The target is a small ribosomal subunit protein uS10 domain-containing protein from Apansporoblastina, and the sequence used may represent a single domain. The site comprises a helix and the loop that follows it, a stretch near the N terminus, and neighboring residues from the strands and a second helix.

Target sequence: MSTVVDKKEEIPTIDLGEVRNITITLSGTDRKIMNKFSKEFYDFIQKFDPSAKEPVILPTAEAVFTTRKSPCGNGTATFSKHTLRVFQRKFDLTAHDKNITRVAEFLKNSTIDAQLKVNF

Starting antibody Fv: VH: EVQLQQSGAELVRAGSSVKMSCKASGYTFTKYFMNWVKQRPGQGLEWIGYIYPGNGNTKYNEKFKGKTTLTVDKSSSTAYMQLRSLTSEDSAVYFCARSYGPYIYGILLYWGQGTTLTVSS VL: DISMTQGTSSLSARLGDRVTISCRASQDISDDLNWYQQKPDGTVSLLIYYAKHLKSGVPSRFSGSGSGTDYSLTISTLEQEDIATYFCQQDYGLSTTFGGGTKLEIK

All structures and outcomes here are computed by a predictive model, and none is measured. Numbering is sequential along each chain rather than by an antibody scheme. Binder residues carry the label VH or VL, and unlabeled residues belong to the target.

At the start, VH Phe33 and VH Tyr52 lie against target Pro50, while CDR-H3 reaches Pro12, Leu16, Lys47 and His96. The VL loops meet Lys47, Lys98 and Arg102. Each round is compared with the reference, the best design so far.

Round 1 makes VL Thr96Asp in CDR-L3, and predicted affinity is essentially unchanged. Neither threonine nor aspartate holds a lasting contact with the target, so the added charge has no evident partner. The starting design remains the reference.

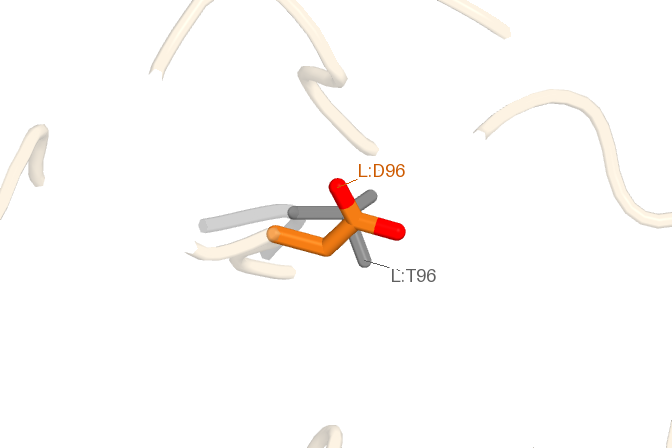
VL Thr96Asp, with the old side chain gray and the new one orange; target residues, blue in close-ups, are too distant to appear here. In every panel, a dashed line is a polar contact in that particular model; the text goes by what most predictions agree on, which may be fewer bonds.

Round 2, VL Lys55Asn in CDR-L2, comes out level in the prediction. The lysine only grazes Glu10, and asparagine finds no regular partner. Elsewhere, hydrogen bonds to Glu9 and Glu105 disappear while VH Asn57 gains one to the Pro50 backbone. The substitution is not kept.

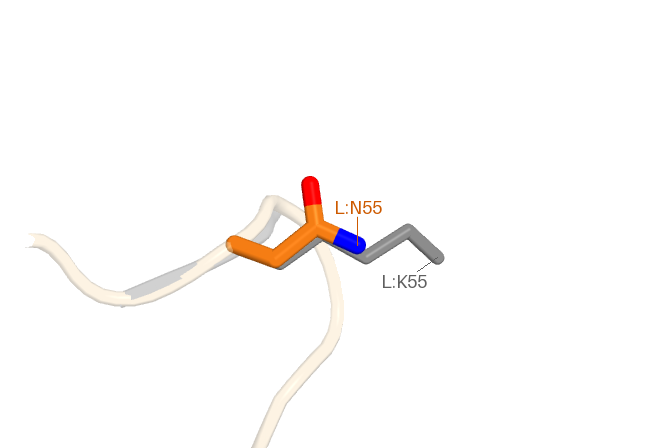
VL Lys55Asn, with the old binder overlaid on the new pose and no target residue near enough to draw.

In round 3, VH Phe33Val/Tyr103Ile is predicted to improve binding. In CDR-H1, phenylalanine touches both Lys47 and Pro50, whereas the smaller valine keeps only Pro50. In CDR-H3, isoleucine retains His96 and adds Val19, giving up the tyrosine's contact with Asp49 and its backbone hydrogen bond to Asn99.

In CDR-H2, VH Tyr50 now rests on Pro50 and hydrogen bonds to the Gln46 backbone, and VH Tyr52 reaches Ser51. Some polar links are lost, including the salt bridge from VL Asp32 to Arg102. Removing the phenyl ring may let CDR-H2 settle around the target loop, but this round alone cannot separate the substitutions. The pair becomes the reference.

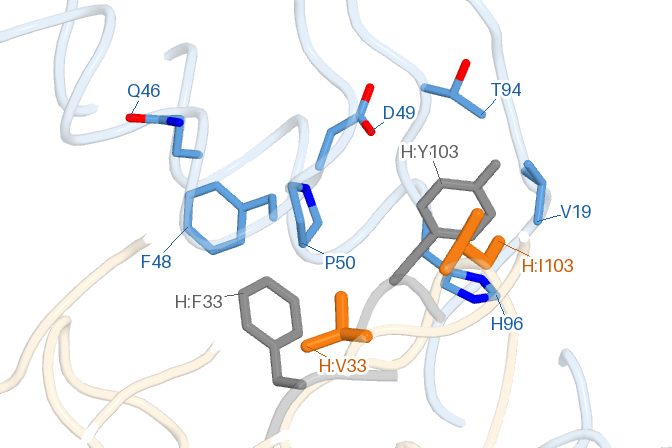
VH Phe33Val/Tyr103Ile among target Val19, Gln46, Phe48, Asp49, Pro50, Thr94 and His96.

Round 4 introduces VH Asn57Tyr, and predicted affinity is much lower. This CDR-H2 asparagine hydrogen bonds to the backbone of Pro50 and Ala52, a job suited to a short amide. A bulky ring probably cannot reproduce that geometry, although the variant cannot be placed reliably enough to tell. Asparagine stays.

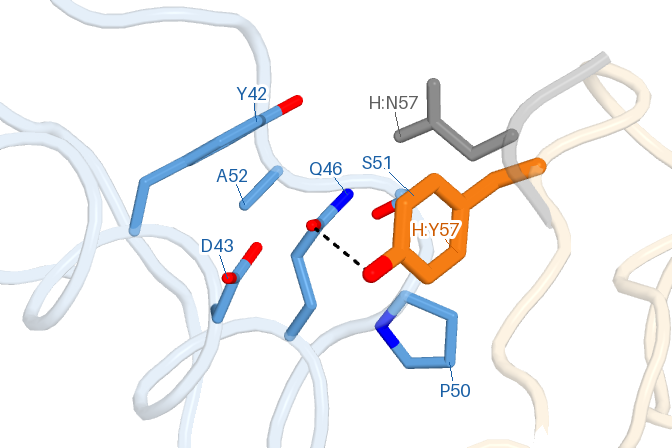
VH Asn57Tyr beside target Tyr42, Asp43, Gln46, Pro50, Ser51 and Ala52.

Round 5 restores an original residue with VH Ile103Tyr and comes out ahead in the prediction. Isoleucine contacts Val19 and His96, while tyrosine now contacts Val19 and Thr94, perhaps covering this strand surface better with its broad ring. VL Tyr49 and VL His53 gain hydrogen bonds to Thr13, and VL Ser30 loses its backbone bond to Lys98.

This design becomes the reference. It differs from the start only by VH Phe33Val, which isolates the valine as a favorable change.

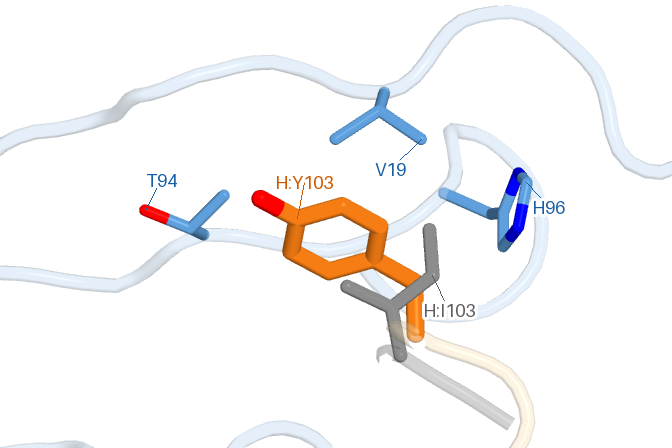
VH Ile103Tyr with target Val19, Thr94 and His96.

VH Pro102Leu, in round 6, has no clear effect on predicted binding. The CDR-H3 proline makes no sustained contact, and leucine merely brushes His96, apparently burying little of its extra surface. The reference stands.

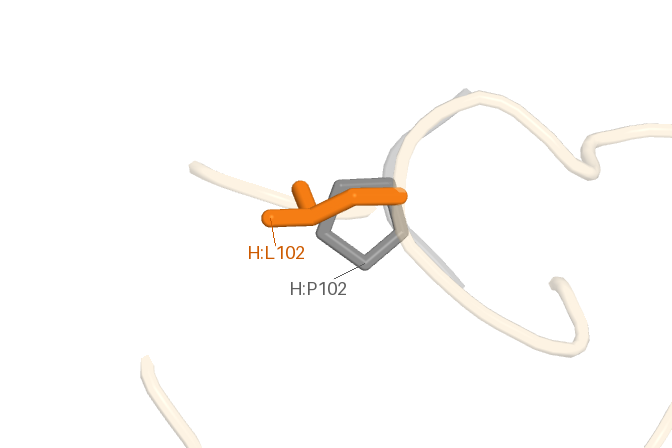
VH Pro102Leu, with no target residue within drawing distance.

Round 7 combines VH Pro102Ile/Ile104Thr, leaving predicted affinity about the same. The new isoleucine reaches Pro50, but threonine only skims Leu16 and His96, where VH Ile104 sits against Pro12 and Leu16. Other CDR-H3 residues gain contacts with Asp49 and Lys47, while the VL hydrogen bonds to Thr13 vanish. Gains and losses may cancel, and neither substitution is carried forward.

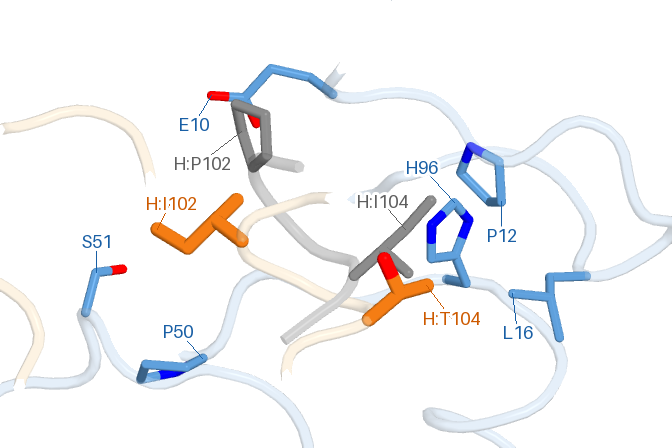
VH Pro102Ile/Ile104Thr with target Glu10, Pro12, Leu16, Pro50, Ser51 and His96.

In round 8, VL Lys55Ala is expected to make little difference to affinity. The faint contact with Glu10 goes, and VH Tyr100 picks up Ile11. Together with the asparagine result, this suggests that the lysine contributes little despite the nearby acid. The reference is unchanged.

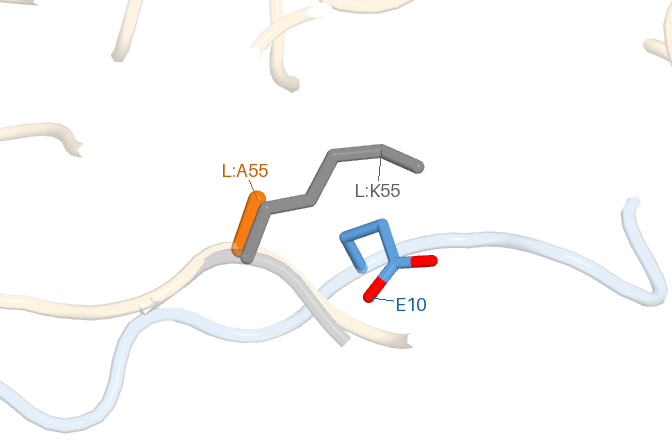
VL Lys55Ala near target Glu10.

Round 9 tests VH Tyr105Arg, which is predicted to impair binding. In the reference this CDR-H3 tyrosine lies against Pro50, whereas arginine lies against Lys47. Trading nonpolar packing for a positive charge beside a lysine plausibly explains the decline. VL Asp32 regains its salt bridge to Arg102, but other contacts go, including the bond from VH Lys59 to the Asp43 backbone. The substitution is dropped.

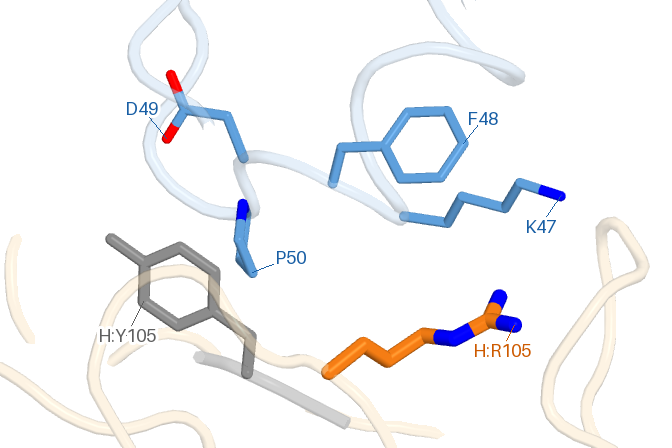
VH Tyr105Arg alongside target Lys47, Phe48, Asp49 and Pro50.

Round 10, VH Tyr52Arg in CDR-H2, comes out far behind in the prediction. The tyrosine covers Pro50 and Ser51, and aromatic faces generally pair well with proline rings. A flexible, charged side chain is probably a poor replacement, but the modelled complex is too uncertain to assign it contacts. Tyrosine is retained.

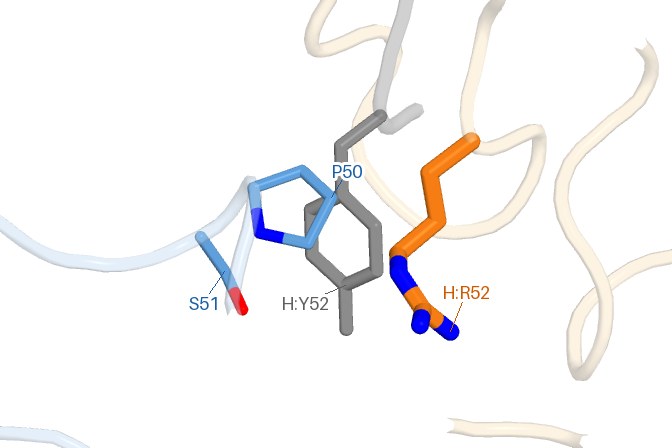
VH Tyr52Arg next to target Pro50 and Ser51.

In round 11, VL His53Val/Tyr92Asp is expected to reduce affinity sharply. In the reference, the CDR-L2 histidine hydrogen bonds to Thr13 and touches Ile14. The CDR-L3 tyrosine lies along Arg102 and also bonds to it through its own backbone. The variant has no dependable placement, so blame cannot be divided, and nothing shows that aspartate pairs with the arginine. Both substitutions are discarded.

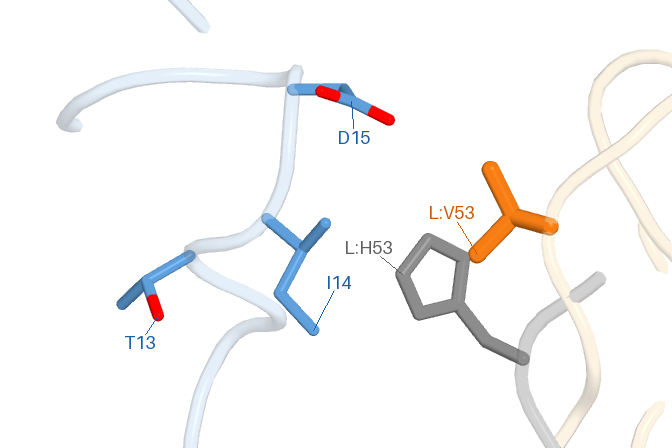
VL His53Val with target Thr13, Ile14 and Asp15.

Round 12 makes VL Ser30Thr in CDR-L1, and predicted affinity holds steady. Serine is only marginally in reach of Lys98, and threonine has no consistent contact, as fits a position at the rim. Serine stays.

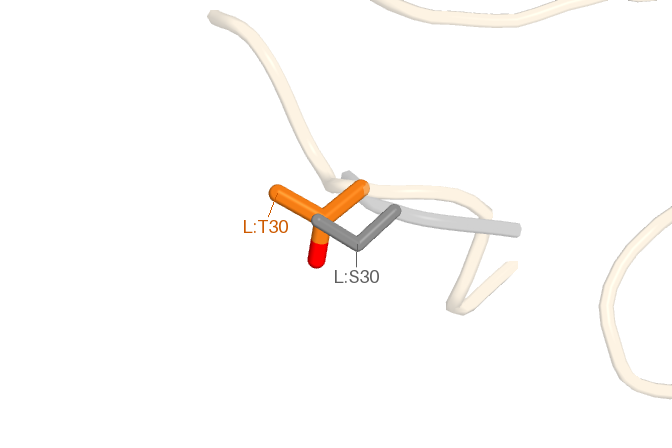
VL Ser30Thr, with no target residue close enough to show.

VH Tyr32Met, in round 13, roughly ties with the reference in the prediction. The CDR-H1 tyrosine both hydrogen bonds to Glu9 and leans on it, and methionine does neither. The Glu9 contact may be worth little, or a new contact between VH Tyr105 and Phe48 may compensate. Methionine is not adopted.

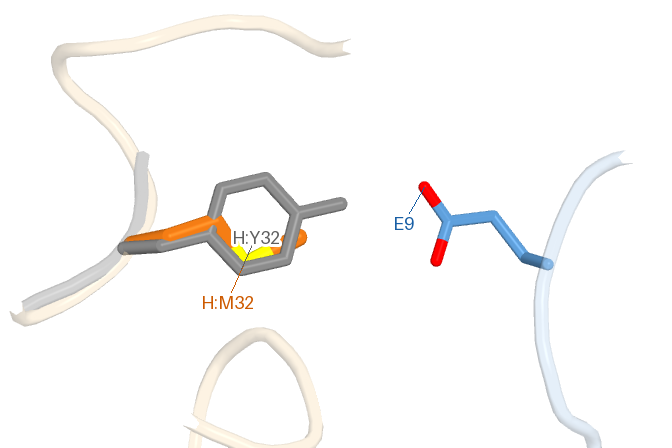
VH Tyr32Met near target Glu9.

Round 14 introduces VH Tyr105Pro, and predicted affinity is higher. Proline keeps the tyrosine's contact with Pro50, and VH Tyr103 adds Asp49. So small a change in contacts does not fully explain the result; proline may stiffen CDR-H3 in a suitable shape. Both uncharged rings tried here meet Pro50, which the less favorable arginine does not. The proline variant becomes the reference.

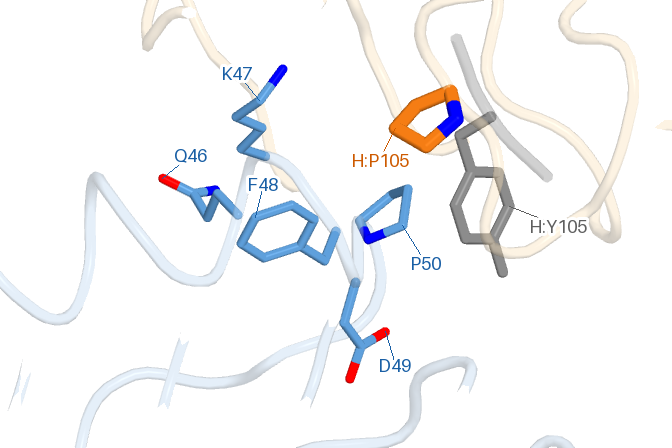
VH Tyr105Pro beside target Gln46, Lys47, Phe48, Asp49 and Pro50.

In round 15, VL His53Trp is predicted to be neutral for binding. In the current reference the histidine simply rests against Ile14, and tryptophan does the same, gaining no partner with its larger ring. Histidine remains.

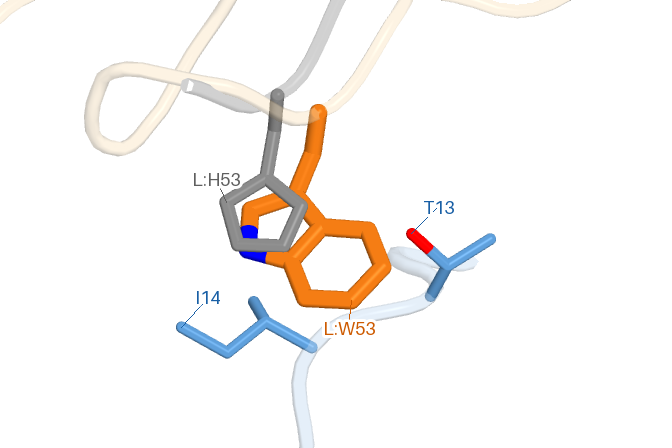
VL His53Trp with target Thr13 and Ile14.

Round 16 pairs VH Lys59Thr/VL Ser30Glu and comes out behind in the prediction. The CDR-H2 lysine forms a salt bridge with Asp43, hydrogen bonds to its backbone and runs along Gln46. Threonine, short and neutral, keeps only a glancing contact with Gln46. Neighboring CDR-H2 contacts with Gln46, Pro50 and Ser51 also go, although VH Ile104 gains His96.

Glutamate at VL 30, like serine, scarcely reaches Lys98. Loss of the lysine is therefore the likelier cause, but neither substitution is tested alone. Neither is kept.

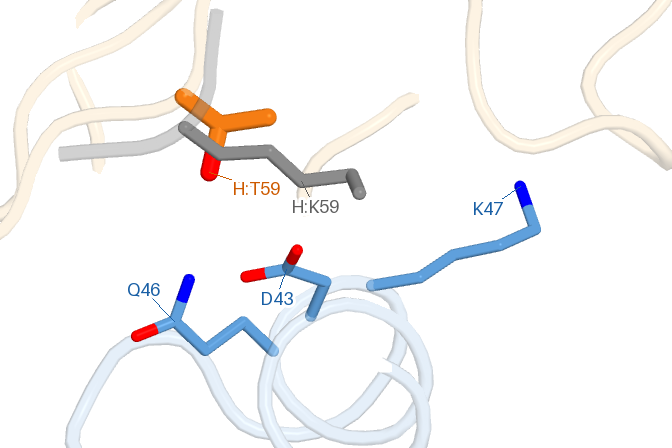
VH Lys59Thr facing target Asp43, Gln46 and Lys47.

The best design is the one from round 14, carrying VH Phe33Val/Tyr105Pro. It comes out far ahead of the start in the prediction, and its interface is modelled with confidence.

Final sequence: VH: EVQLQQSGAELVRAGSSVKMSCKASGYTFTKYVMNWVKQRPGQGLEWIGYIYPGNGNTKYNEKFKGKTTLTVDKSSSTAYMQLRSLTSEDSAVYFCARSYGPYIPGILLYWGQGTTLTVSS VL: DISMTQGTSSLSARLGDRVTISCRASQDISDDLNWYQQKPDGTVSLLIYYAKHLKSGVPSRFSGSGSGTDYSLTISTLEQEDIATYFCQQDYGLSTTFGGGTKLEIK

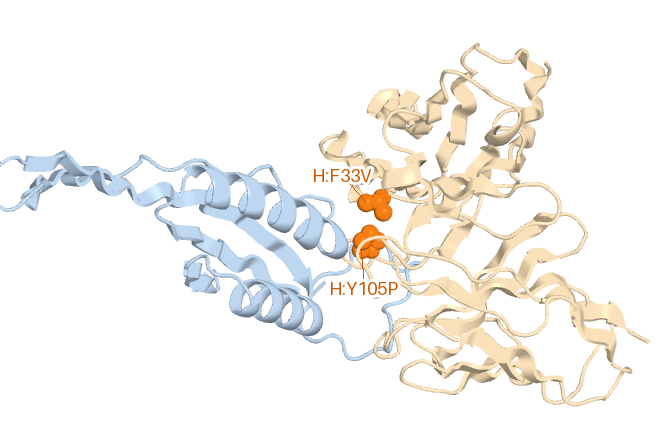
The final complex, with the target pale blue, the binder pale orange and the side chains of VH Phe33Val/Tyr105Pro as orange spheres.

The predictions favor a binder that surrounds target Pro50, with compact nonpolar side chains at VH 33 and VH 105 (valine and proline) and tyrosine rings at VH 50 and VH 52. Short amides at VH Asn55 and VH Asn57 bond to the backbone of the same loop, and the long, positive VH Lys59 reaches Asp43. On the adjoining surface, tyrosine is preferred to isoleucine at VH 103, while VH Ile104 and VL Tyr50 cover the nonpolar patch of Pro12, Ile14 and Leu16. VL Asp91 pairs with Lys47 and VL Tyr92 lies along Arg102, though several of these supporting contacts are never tested individually.

The predictions argue against arginine at VH 52 or VH 105, a bulky ring at VH 57, and the combinations VL His53Val/Tyr92Asp and VH Lys59Thr/VL Ser30Glu. The single substitutions tried at VH 32, VH 102, VL 30, VL 53, VL 55 and VL 96 are tolerated but bring no clear gain in predicted affinity.